User: YoeB, a putative mRNA interferase from Pseudomonadota, offers a site where acidic side chains lie near nonpolar and aromatic ones. How can a nanobody suit both kinds of surface?

Target: MNLLWTQDAWEEYLYWQKTDKRVVKKINALIKDAARSPFKGLGKPEPLKENLSGWWSRHITGEHRLVYRVQGEDGDRVLTVAQCRYHY

Starting nanobody: QVQLQESGGGLVQAGGSLRLSCTTSGFVLPLYILSWFRQAPGEEREFVGEIKAIDGSTRYADSVKGRFTISRDNAKNTFYLQMNSLKTEDTAVYYCARLNYYNGRNREEDYDPWGQGTQVTVSS

Model: It has to cover nonpolar groups without burying charges that have no partner. The structures and binding effects described here may be plausible, but all are computed and none measured. Numbering is sequential along each chain, with no antibody scheme, and each variant is compared with the baseline, the best design so far.

User: What does N100R do in CDR3?

Model: The binder's Asn100 rests against target Tyr86. The mutation is expected to help, and it enters the baseline. Arg100 forms salt bridges with Asp8, Glu11 and Glu12 on a target helix. Matching that acidic patch probably outweighs the backbone hydrogen bonds lost at binder Gln1 and Gly26.

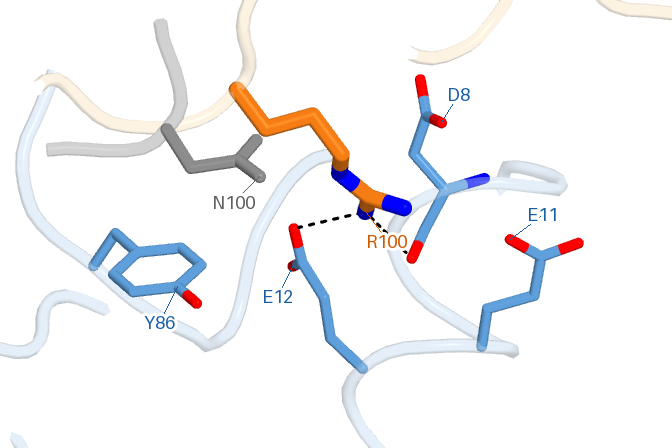
N100R is shown with the old side chain gray, the new one orange, and target Asp8, Glu11, Glu12 and Tyr86 blue. The close-ups each come from a single predicted structure, whose polar contacts are dashed; the text counts only contacts that most of the models share.

User: And L31H with R100K?

Model: Leu31 in CDR1 nestles among target Leu52, Val67, Ala82 and Tyr88, while binder Arg100 pairs with the acidic helix. This variant is expected to be a much weaker binder. It has no reliable pose. Polar histidine may suit the nonpolar patch poorly, or lysine may bridge the acids less well, but the effects cannot be separated.

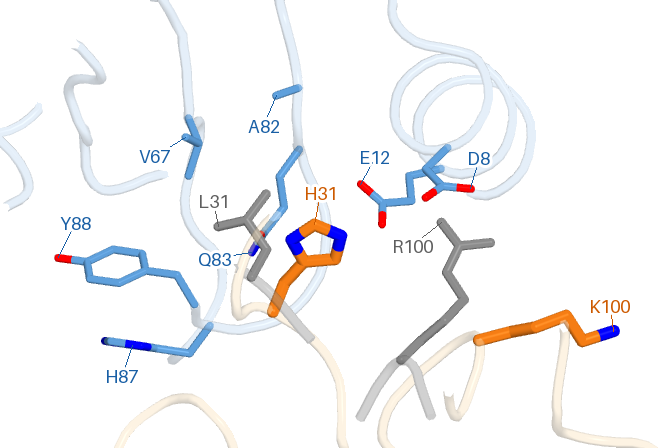
L31H and R100K appear with target residues including Asp8, Glu12, Val67, Ala82 and Tyr88.

User: What about I54G plus Y101L?

Model: Ile54 in CDR2 touches target Leu52, and its backbone hydrogen-bonds to Asn51. Tyr101 in CDR3 hydrogen-bonds to target Glu63 and leans on Tyr86. Together the mutations are expected to hurt. Gly54 keeps only the backbone bond, and Leu101 makes no lasting contact, so either loss could be responsible.

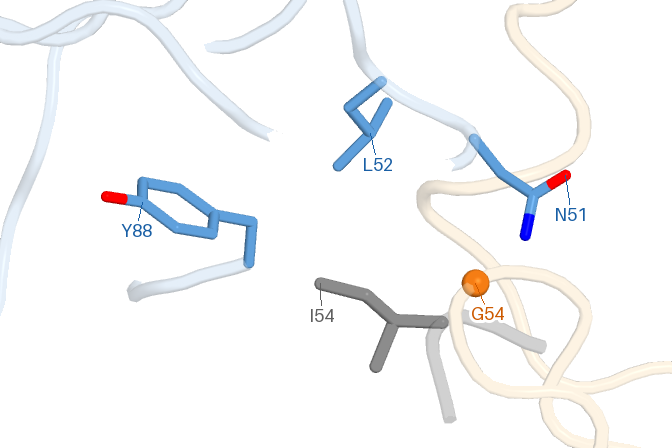
I54G is drawn beside target Asn51, Leu52 and Tyr88.

User: How does Y32W fare?

Model: Tyr32 in CDR1 hydrogen-bonds to target Asp8. Tryptophan is expected to hurt badly. The binder cannot be placed with confidence, perhaps because the larger ring lacks the hydroxyl that suits this carboxylate.

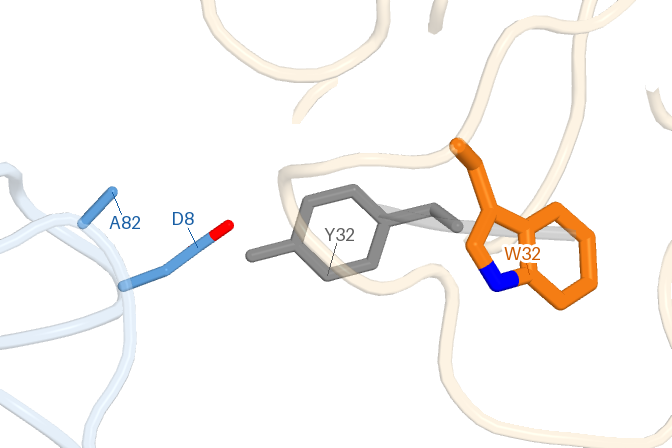
Y32W is shown with target Asp8 and Ala82.

User: And E108L?

Model: Glu108 in CDR3 has no steady contact with the target. The variant is expected to be a stronger binder, so E108L joins N100R in the baseline. Leu108 makes no steady contact either, though binder Arg100 now touches target Tyr86. The contacts don't clearly explain the gain; removing negative charge may ease the approach to an acidic site.

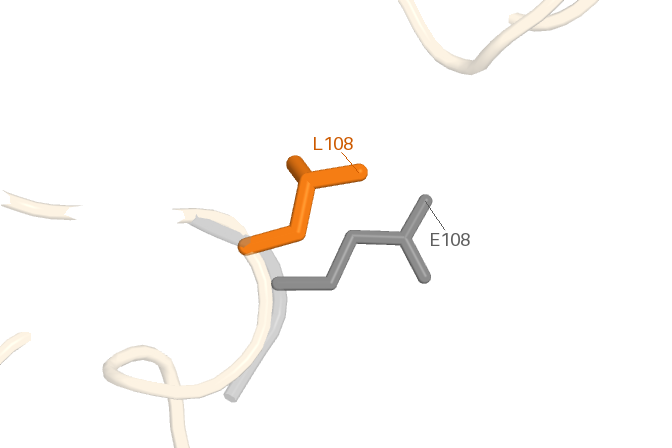
E108L is shown with no target residue near enough to draw.

User: What happens with Y101R?

Model: The binder's Tyr101 engages target Glu63 and Tyr86. Arginine here is expected to make a weaker binder. It still lies against Tyr86 but loses the bond to Glu63, which suggests that positive charge cannot stand in for a well-placed tyrosine.

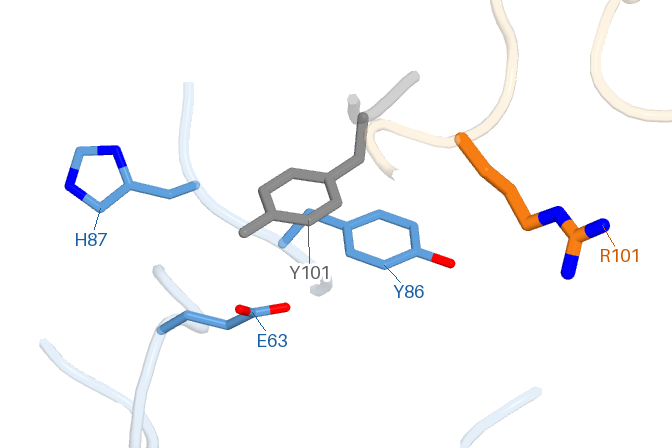
Y101R appears with target Glu63, Tyr86 and His87.

User: What about P30K?

Model: Pro30 in CDR1 sits against Asn51 and Leu52 in a target loop. Lysine is expected to hurt greatly. No dependable pose emerges, possibly because a long side chain has too little room there.

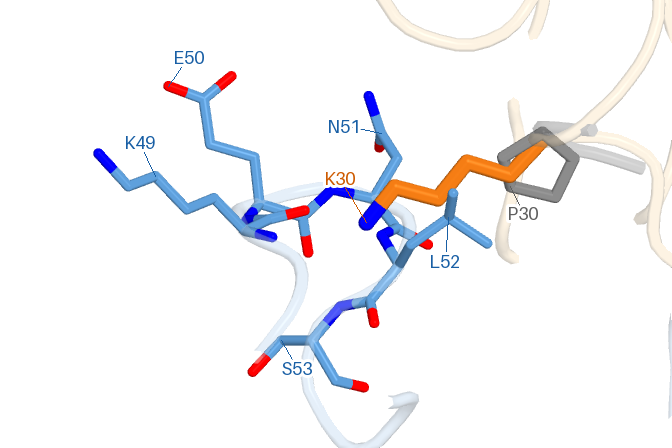
P30K is overlaid on the baseline pose, beside target Lys49 through Ser53.

User: And V28T?

Model: Val28 in CDR1 contacts target Trp55. A far weaker binder is expected, and its placement is uncertain. Threonine is about the size of valine, so the likely cost is a hydroxyl where a methyl met the aromatic ring.

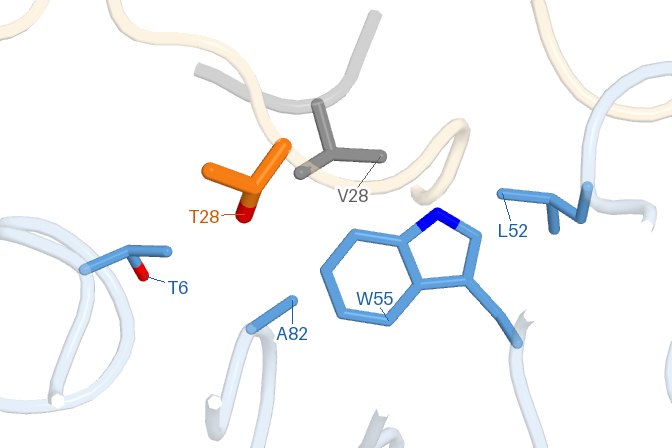
V28T is overlaid on the baseline pose, with target Thr6, Leu52, Trp55 and Ala82.

User: What does P30G do?

Model: It removes the proline ring that meets target Asn51 and Leu52. Binding is expected to stay about the same, and the baseline keeps proline. Gly30 only grazes Leu52, but binder Ala53 gains a backbone hydrogen bond to target Asn51, and binder Asn74 settles against that residue too. These contacts may compensate.

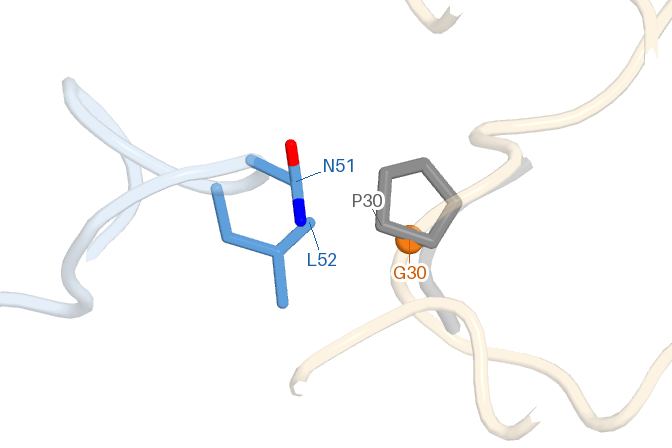
P30G is drawn with target Asn51 and Leu52.

User: And P30Y?

Model: Tyrosine replaces the same ring beside target Asn51 and Leu52. This is expected to hurt severely, and no convincing pose results. Since glycine is tolerated, added bulk seems a likelier cause than lost rigidity.

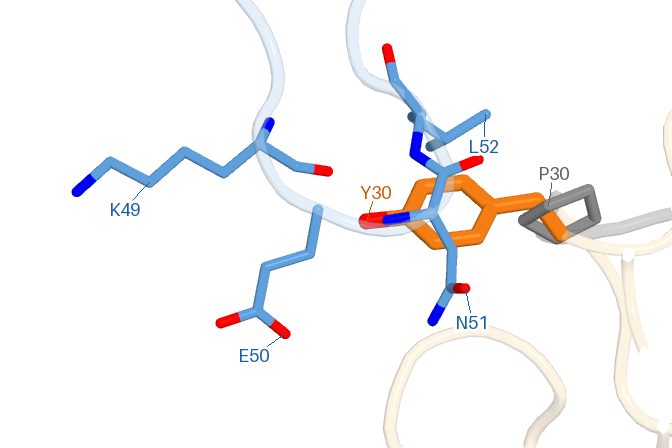
P30Y is laid onto the baseline pose, near target Lys49 through Leu52.

User: How about V28Y?

Model: The binder's Val28 rests on target Trp55. With tyrosine, it is expected to be a much weaker binder. The pose shifts, Tyr28 finds no stable partner, and binder Val2 and Pro30 lose their contacts with target Gln7, Asn51 and Leu52. The ring is probably too large for valine's place.

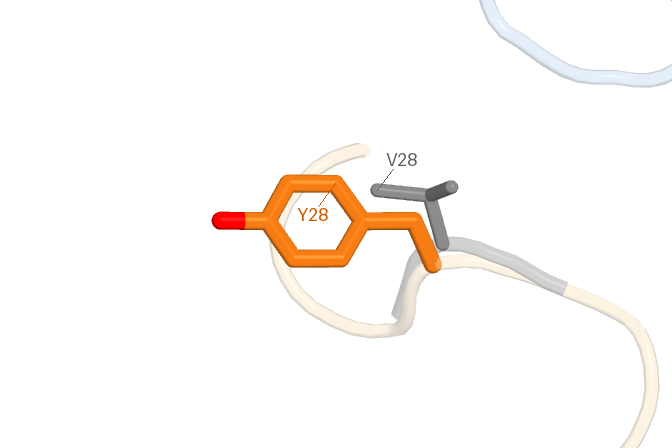
V28Y is shown with the baseline binder laid onto the new pose and no target residue close enough to draw.

User: What if V28W and P30L are combined?

Model: The binder's Val28 and Pro30 together cover target Trp55, Asn51 and Leu52. The pair is expected to hurt a great deal. The complex has no trustworthy arrangement. Crowding would fit the other variants at both positions, though neither mutation can be singled out.

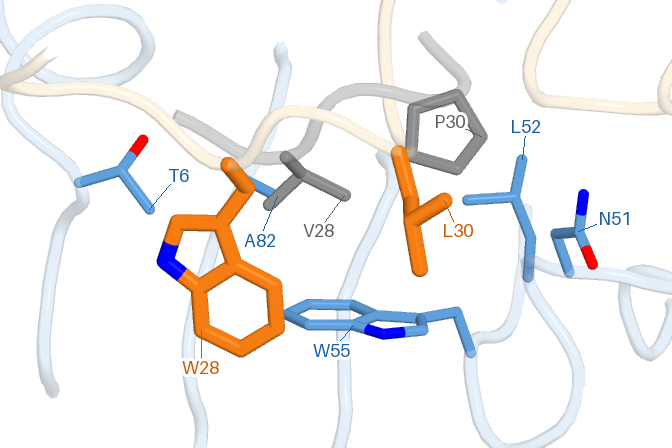
V28W and P30L appear with target Thr6, Asn51, Leu52, Trp55 and Ala82.

User: And I54Q?

Model: In this baseline, binder Ile54 touches target Leu52 and Tyr88, with its backbone bonded to Asn51. Glutamine is expected to give a weaker binder. It keeps the Asn51 and Leu52 contacts but loses Tyr88. A polar amide may be costly to bury against leucine.

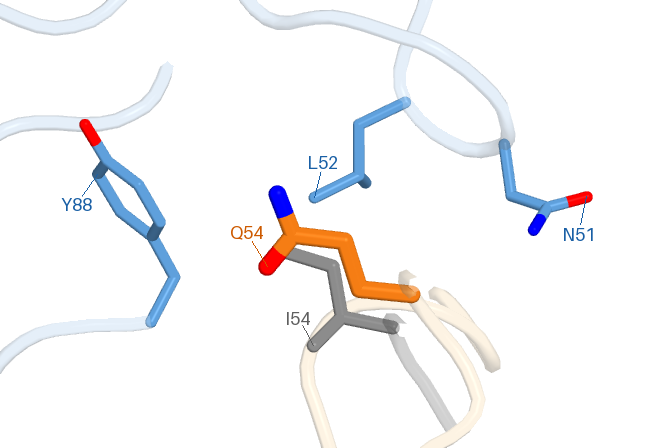
I54Q is shown beside target Asn51, Leu52 and Tyr88.

User: What does L31F do?

Model: The binder's Leu31 fits among target Leu52, Val67, Ala82 and Tyr88. Phenylalanine is expected to hurt sharply, leaving the pose unresolved. Both side chains are nonpolar, so size and shape probably matter here.

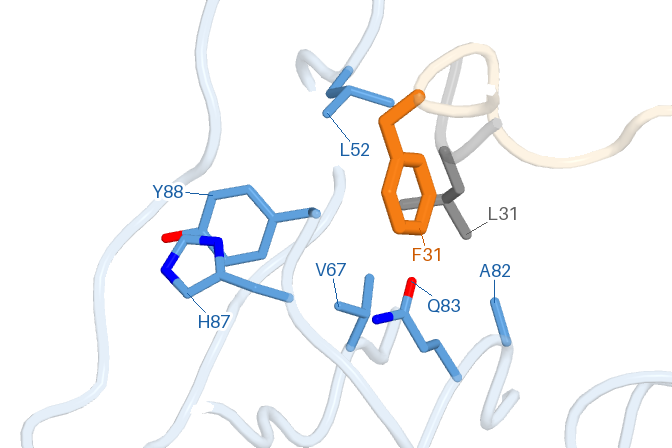
L31F is drawn among target residues including Leu52, Val67, Ala82 and Tyr88.

User: And Y101L alone?

Model: The binder's Tyr101 bonds to target Glu63 and lies against Tyr86. The variant is expected to be a weaker binder. Leu101 touches target Tyr88 instead, binder Tyr102 takes up target Tyr86, and binder Leu31 loses target Val67. As with arginine, the missing hydrogen bond may contribute.

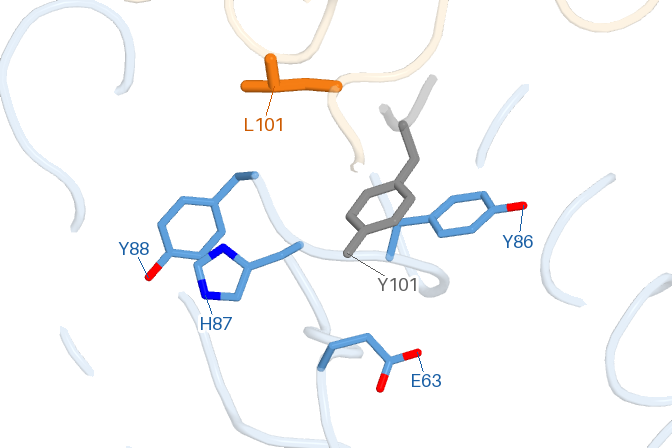
Y101L appears with target Glu63, Tyr86, His87 and Tyr88.

User: What about L29F with I54G?

Model: Leu29 in CDR1 has no steady target contact, while binder Ile54 meets target Asn51, Leu52 and Tyr88. The combination is expected to help, and both mutations enter the baseline. Phe29 also lacks a steady contact, and Gly54 keeps just its backbone bond to Asn51. Binder Asn74 now rests against target Asn51, and binder Arg100 adds packing with target Glu12 and a hydrogen bond to the Asp8 backbone. Meanwhile, binder Leu31 loses target Val67, and binder Arg100 and Tyr101 lose target Tyr86. The loops may settle differently, but neither mutation can be credited alone.

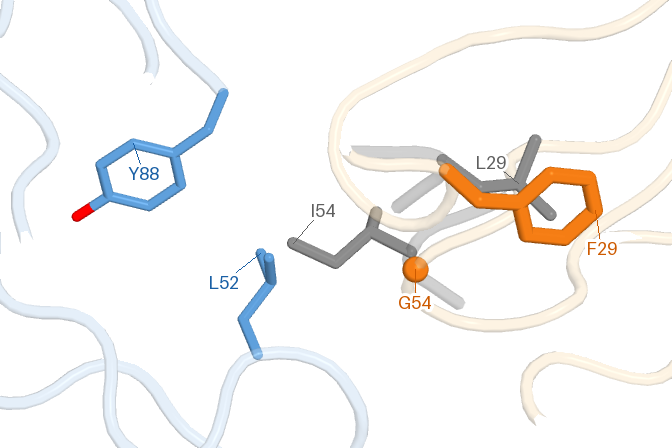
L29F and I54G are shown with target Leu52 and Tyr88.

User: Which design comes out best overall?

Model: The one carrying L29F, I54G, N100R and E108L, which is expected to be a much stronger binder than the start and has a confidently modelled interface.

Its sequence: QVQLQESGGGLVQAGGSLRLSCTTSGFVFPLYILSWFRQAPGEEREFVGEIKAGDGSTRYADSVKGRFTISRDNAKNTFYLQMNSLKTEDTAVYYCARLRYYNGRNRLEDYDPWGQGTQVTVSS

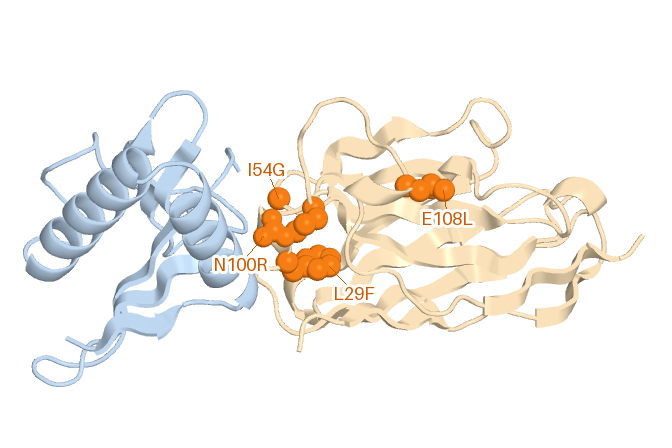
The whole final complex shows the target pale blue, the binder pale orange, and side chains that differ from the start as orange spheres.

User: So what does this target want from a binder?

Model: At the target's acidic helix, the predictions favor positive charge and hydrogen bonding: binder Arg100 pairs with Asp8 and Glu12, while binder Arg98 and Tyr32 also hold Asp8. On the nonpolar surface they favor modest aliphatic side chains, with binder Val28 on target Trp55 and binder Leu31 on target Leu52 and Ala82. Beside target Asn51, they favor proline or glycine at binder position 30, with hydrogen bonds from binder Asn74 and the backbone at 54.

Elsewhere in the binder, they prefer leucine to glutamate at 108, and favor Phe29 and Gly54 as a pair. Tyrosine outranks arginine and leucine at 101, although binder Tyr102 is what covers target Tyr86 in the best design. They disfavor bulky replacements at binder positions 28, 30, 31 and 32, and polar ones such as threonine at 28 or glutamine at 54.